The target is a cell wall hydrolase.

Target sequence: MMGTALLCLAMNVYHEARGETMTGQYAVAHVVMNRVEDRRWPNDVCKVVKQRKSKTKCQFSWWCDGKSDRPKEEYAWYYAQMIATDVIKGNVPDFTGGSTHYHASNVKPYWADKMLYQGDFGTHYFFREYANFPLTK

Starting nanobody sequence: QVQLQESGGGLVQPGGSLRLSCIASGRTDSIYYMGWFRQVPGKERTFVSGIFTEDDFPYYVNSVKGRFTISRDRAKNTVYLQMNSLKPEDTAVYYCAARALGTFDLYWGQGTQVTVSS

This is the structural model for those sequences.
């Protein structure tokens, strides 16, 4: 049996990253956990995973696409659960430099030029936001 | 189904070096992650360094960056931890760990003692 946070993280890895390299799948899991630790995001794994952009759009589209979320690819689901376990337990700590955003290498989102690039993991480019700094300079 | 055997621990002076080795045997074809953890008596094991076997991507806890290097010999199913510029706070039992298909638990070696003292 999996706890609620573990299940939410595993579901997100499965839907967002199945078929990526192991490095890429762990990186996606870490983005969720990095958001949880960042005050600009919900401080709960499931709330981060299920976060909406609008009434019809979610941060992770699989949550809002109206289709069954049930994992049907047994090996991919098994990998997702192992990855989520390792990330939550600290067995594989963050290597993404605190990344909170990623995009596929074949797209160019408007926000990518405004964030700190952290690396390529799998077929995605990973980024974090700049920290707030005092404006008194 | 995976067995891990560490070697290379010992006693060394501050500033010295040691090289740890971990040989994997058994069903090693399913291993996709290997790493090193360390444990001080009375505390939980903590991460030191890891490597993904698919792309040999290495990573480290901040306290060892620049001093420790993880590497792998694919042909021998062996991972190494080169430990340079050792400090007394590096004193611990070092465990090799592996993640393989077929279990939710990590495979662990028996550990090797590293002692850094003047």

All structures and binding outcomes here are computational estimates, and none has been measured.

On the binder, Tyr33→Glu is predicted to make it bind the target far worse. This CDR1 tyrosine hydrogen-bonds to the backbone of target Asn91 and rests against Val92. The variant cannot be placed reliably on the target, perhaps because a short, charged side chain cannot cover valine as a ring does. The starting design remains the running best.

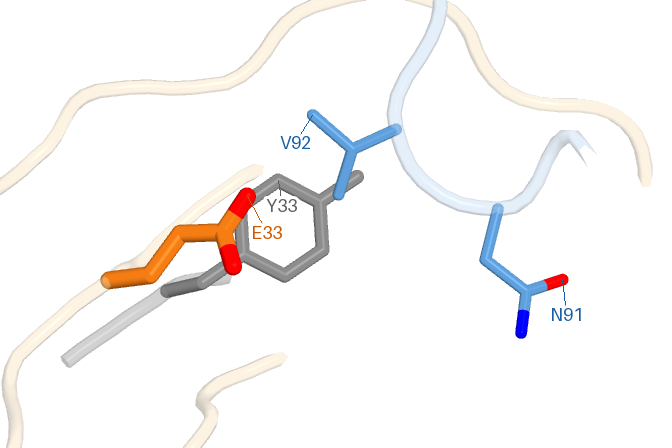
Tyr33→Glu near target Asn91 and Val92, with the old side chain gray, the new one orange and target residues blue. These views use one predicted model apiece and draw its polar contacts as dashes; the description keeps to bonds found in a majority of the models.

With Phe52→Tyr/Gly102→Trp, computed affinity falls far below that of the running best. In CDR2, Phe52 lies against target Thr23, Tyr26 and Phe95, while in CDR3 the backbone of Gly102 hydrogen-bonds to target Tyr78. No dependable complex emerges. Burying a hydroxyl or crowding the glycine's position could each be responsible.

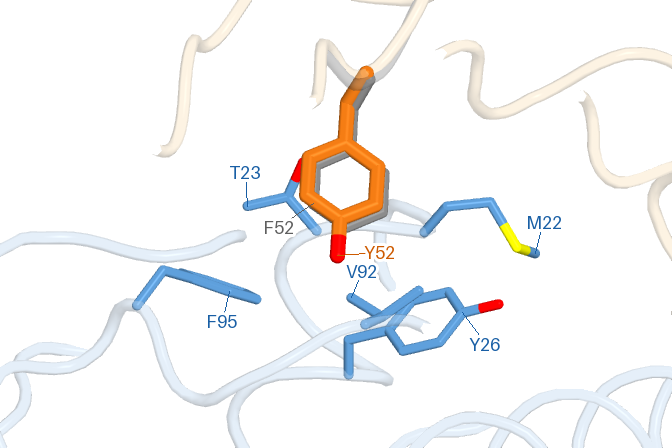
Phe52→Tyr, overlaid on the earlier pose, near target Thr23, Tyr26 and Phe95.

Applied to the running best, Tyr33→Phe/Phe57→Leu/Gly102→Asp strongly disfavors predicted binding. Binder position 33 loses its hydroxyl, position 102 gains a charge, and CDR2 gives up the ring that meets target Thr23, Phe95 and Phe121. The variant's placement is uncertain, and no single change can be blamed.

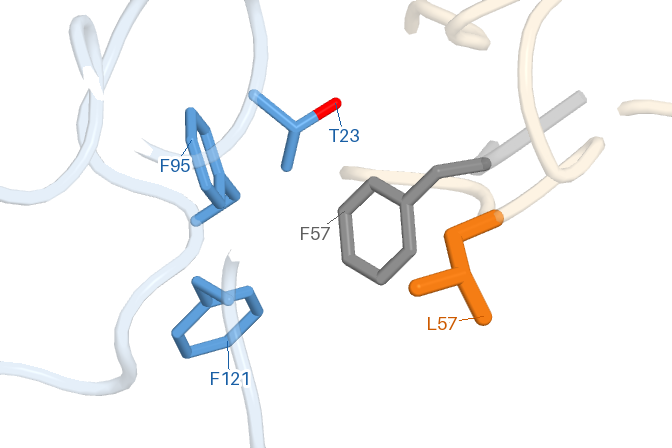
Phe57→Leu beside target Thr23, Phe95 and Phe121.

Under Phe57→Trp/Tyr59→Lys/Leu101→Ala, interaction with the target is expected to be heavily disfavored. Tyr59 in CDR2 covers target Val92, Pro93 and Phe95, and Leu101 in CDR3 touches target Tyr79. Lysine may suit that nonpolar patch poorly, alanine has less reach, and tryptophan needs more room, but there is no trustworthy structure to check these ideas against.

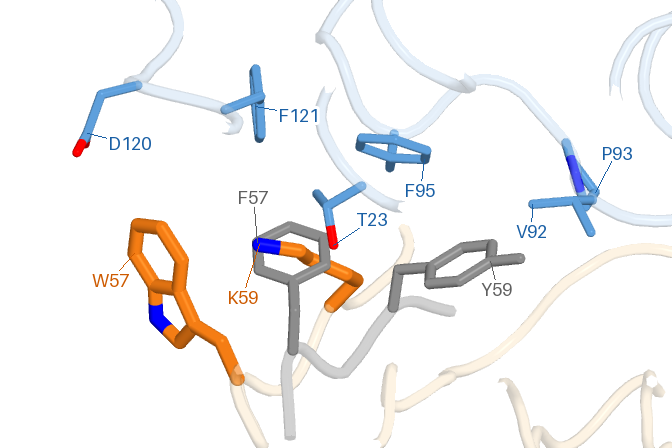
Tyr59→Lys and Phe57→Trp near target Val92, Pro93, Phe95 and Phe121.

In modelled binding, the Phe52→Glu/Thr103→Leu variant is severely impaired. Binder Thr103 originally hydrogen-bonds through its backbone to target Tyr78, and the new contacts cannot be assigned. One plausible cost is putting a carboxylate where the binder's Phe52 ring meets target Tyr26 and Phe95.

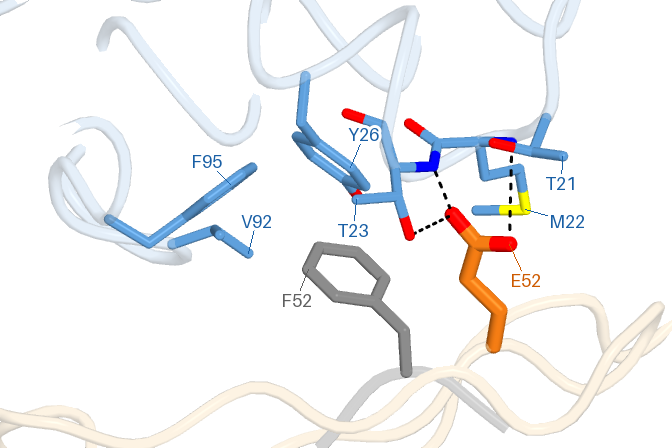
Phe52→Glu among target Met22, Thr23, Tyr26 and Phe95.

Predicted binding after Arg99→Lys/Phe104→Leu is weaker. In CDR3, lysine keeps arginine's salt bridge to target Asp86 but loses its contact with Met82. Binder Phe104 sits against target Tyr78, Gln81 and Met82, whereas leucine only grazes Lys89. Elsewhere, binder Tyr32 gains a hydrogen bond to target Asp86, and framework Phe37 leaves target Asn91. Lost aromatic packing is a reasonable suspect.

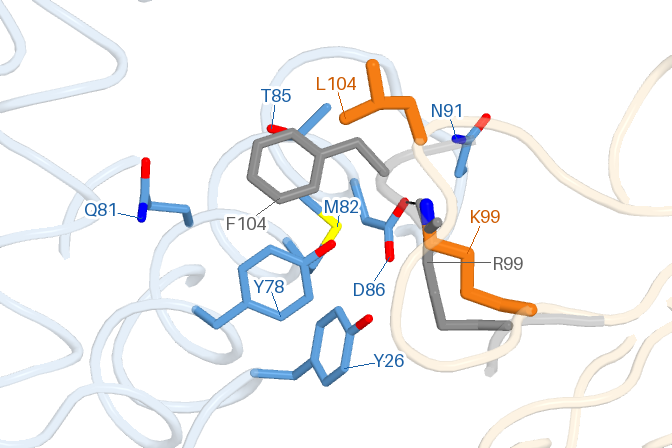
Arg99→Lys and Phe104→Leu near target Tyr78, Gln81, Met82 and Asp86.

Introducing Arg99→Tyr/Thr103→Met/Leu106→Phe is predicted to make the nanobody bind far worse. Tyrosine cannot form the salt bridge to target Asp86, and phenylalanine adds bulk where binder Leu106 touches target Asn91. Either might explain why no clear binding arrangement is found.

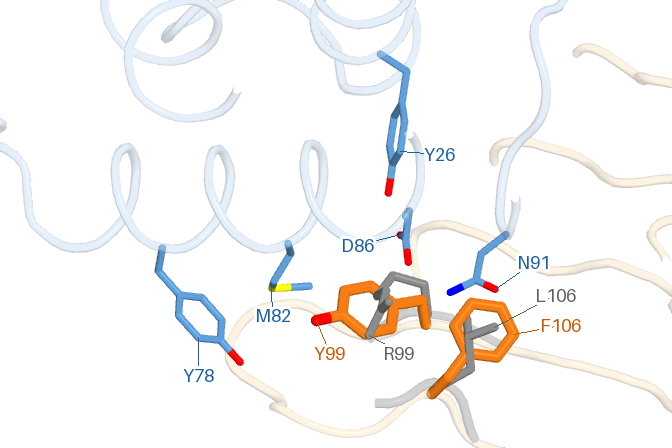
Arg99→Tyr and Leu106→Phe, overlaid on the earlier pose, near target Met82, Asp86 and Asn91.

With Arg99→Ala, computed affinity drops sharply relative to the running best, and the complex is poorly defined. This single change shows that the side chain matters. Arginine offers both a charge for target Asp86 and a long stem to lie against Met82, and alanine can supply neither.

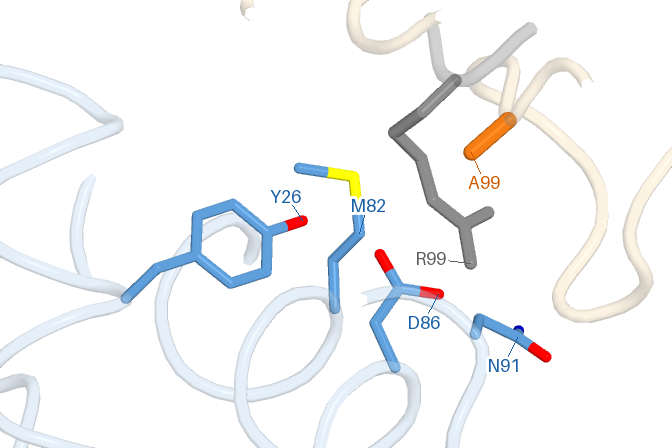
Arg99→Ala beside target Met82 and Asp86.

Applied to the running best, Tyr33→Phe/Tyr59→Ser/Arg99→Met greatly disfavors modelled binding, leaving no reliable placement. Methionine keeps much of arginine's length but has no charge for target Asp86. Serine is probably too small to span target Val92, Pro93 and Phe95, and phenylalanine lacks a hydroxyl for the target's Asn91 backbone.

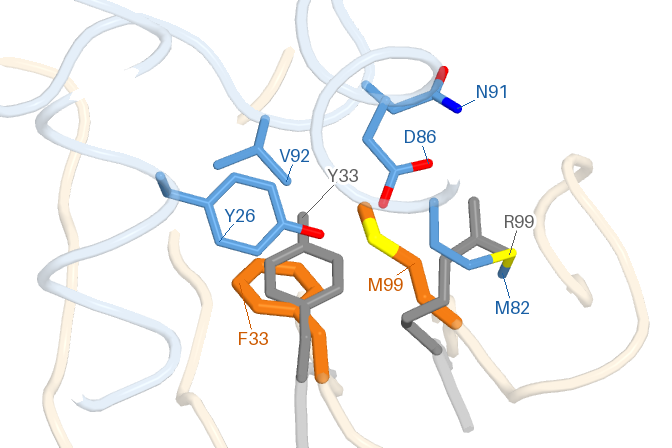
Arg99→Met and Tyr33→Phe near target Asp86, Asn91 and Val92.

Under Glu54→Trp/Gly102→Asn, the predicted interaction is strongly disfavored. Glu54 in CDR2 touches target Thr21 and hydrogen-bonds to the backbone of Met22. The variant's geometry is unresolved, but tryptophan may forfeit that bond, and asparagine may restrict a loop shape that glycine allows.

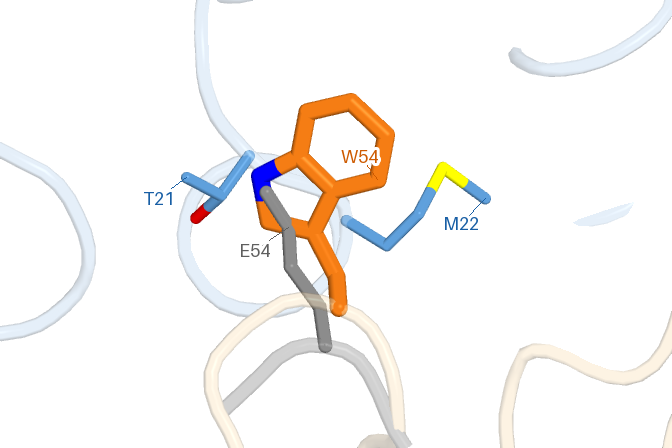
Glu54→Trp beside target Thr21 and Met22.

In computed binding, the Ala100→Ile variant is impaired. Both side chains at this CDR3 position only brush target Met82, but neighboring binder Arg99 now loses its packing against that methionine. The branched side chain seems to disturb a useful neighbor while adding nothing itself. The starting design is still the running best.

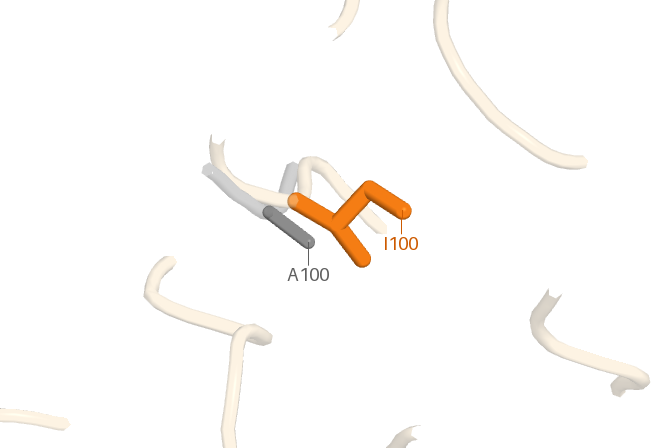
Ala100→Ile, with no target residue close enough to be drawn.

Predicted binding after Thr103→Arg is much stronger, and this variant becomes the running best. The backbone hydrogen bond to target Tyr78 disappears, and arginine only skims Tyr78 and Met82. Binder Tyr32 also loses contact with target Met82, as does binder Tyr59 with target Val92. These contacts do not explain the gain.

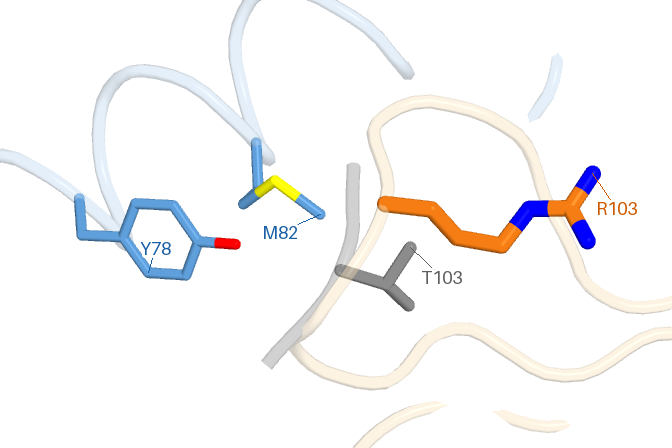
Thr103→Arg near target Tyr78 and Met82.

Adding Arg103→His/Phe104→Leu is expected to make the nanobody bind far worse, so neither change is kept. Histidine makes the same glancing contacts as arginine. Phe104, however, rests on target Gln81 and Met82, while leucine finds no lasting partner. Binder Tyr32 and Phe37 also separate from target Tyr79 and Asn91, respectively. Both variants with Leu104 lose ground, suggesting that the ring matters, although neither isolates it.

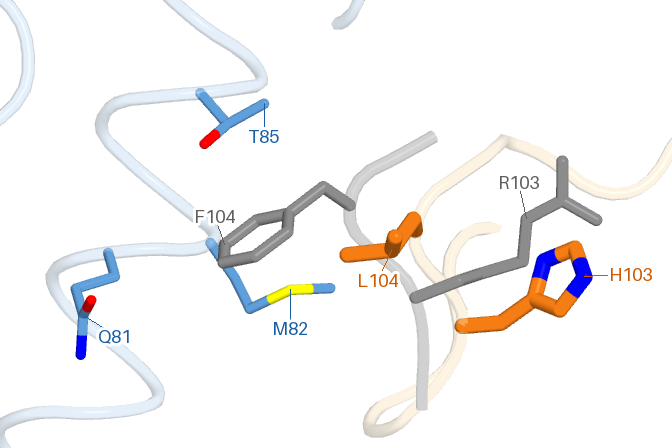
Arg103→His and Phe104→Leu near target Gln81, Met82 and Thr85.

With Phe52→Asn/Arg99→Tyr/Phe104→Val, modelled affinity is far lower than for the running best, and no convincing complex forms. Two contacting rings and the charge facing target Asp86 go at once, so their costs cannot be separated.

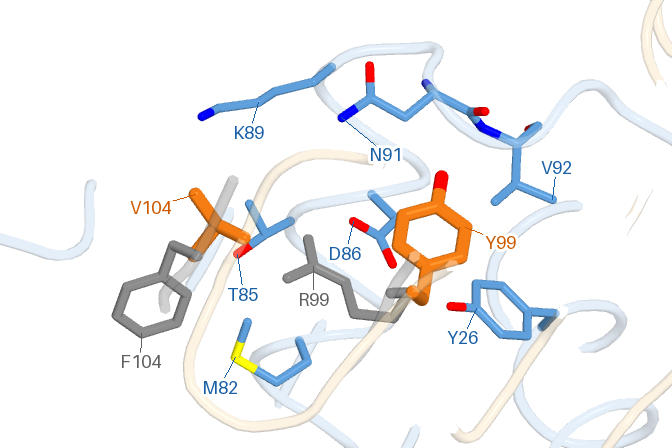
Arg99→Tyr and Phe104→Val near target Met82, Thr85 and Asp86.

Applied to the running best, Thr28→Ile/Leu101→Phe favors predicted binding, and both changes are carried forward. Leucine touches target Tyr78 and Tyr79, and phenylalanine extends this to Tyr75. Binder Tyr33 gains packing against target Tyr26 and Asp86, and binder Tyr59 returns to target Val92. Position 28 in CDR1 has no persistent contact before or after, so a ring among the helix's tyrosines is the likelier, though unproven, cause.

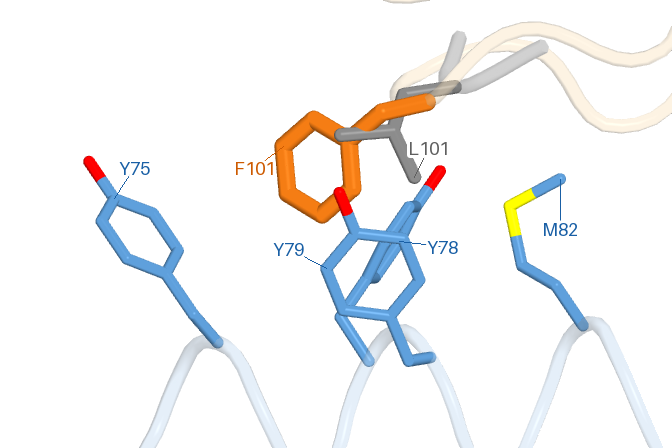
Leu101→Phe beside target Tyr75, Tyr78 and Tyr79.

Under Tyr32→Val/Arg99→Lys/Arg103→Tyr, interaction with the target is predicted to be favored, giving a new running best. In CDR1, valine keeps contact with target Met22 and trades Tyr26 and Tyr79 for Met82. Lysine preserves both the salt bridge to target Asp86 and the packing against Met82, while binder Tyr103 only grazes target Tyr78. Binder Asp105 also gains a salt bridge to target Lys89. That pairing may help, but the credit belongs to the changes jointly.

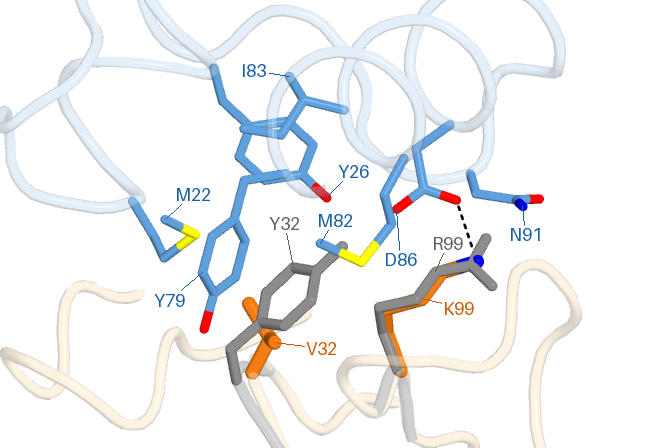
Tyr32→Val and Arg99→Lys near target Met22, Tyr26, Met82 and Asp86.

The best design overall carries Thr28→Ile/Tyr32→Val/Arg99→Lys/Leu101→Phe/Thr103→Tyr. It is predicted to bind far better than the start, with a confidently modelled interface.

Final sequence: QVQLQESGGGLVQPGGSLRLSCIASGRIDSIVYMGWFRQVPGKERTFVSGIFTEDDFPYYVNSVKGRFTISRDRAKNTVYLQMNSLKPEDTAVYYCAAKAFGYFDLYWGQGTQVTVSS

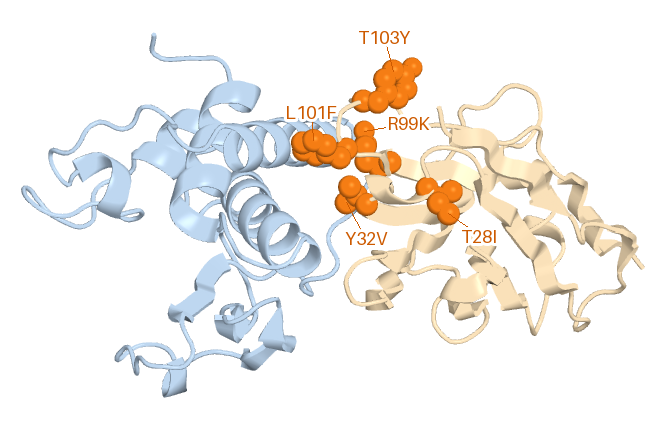
The final complex, with the target pale blue, the binder pale orange and side chains that differ from the start as orange spheres.

For this target, the predictions favor aromatic side chains on two surfaces. Binder Phe52, Phe57 and Tyr59 surround target Phe95 and its neighbors, while binder Phe101 and Phe104 cover the target helix from Tyr75 to Thr85. They also favor a long, positive side chain at binder position 99, arginine or lysine, facing target Asp86. Polar support comes from binder Tyr33 to target Asp86, binder Glu54 and Asp55 to target Met22 and Thr23, the binder's Gly102 backbone to target Tyr78, and binder Asp105 to target Lys89.

On the binder, position 32 can accept valine, and position 103 does well with arginine or, alongside other changes, tyrosine, despite little contact. The clearest things to avoid are glutamate at 33, alanine at 99 and isoleucine at 100. Removing the contacting rings at 52, 57, 59 or 104, or replacing Gly102, also looks unfavorable, though that evidence comes only from combined changes.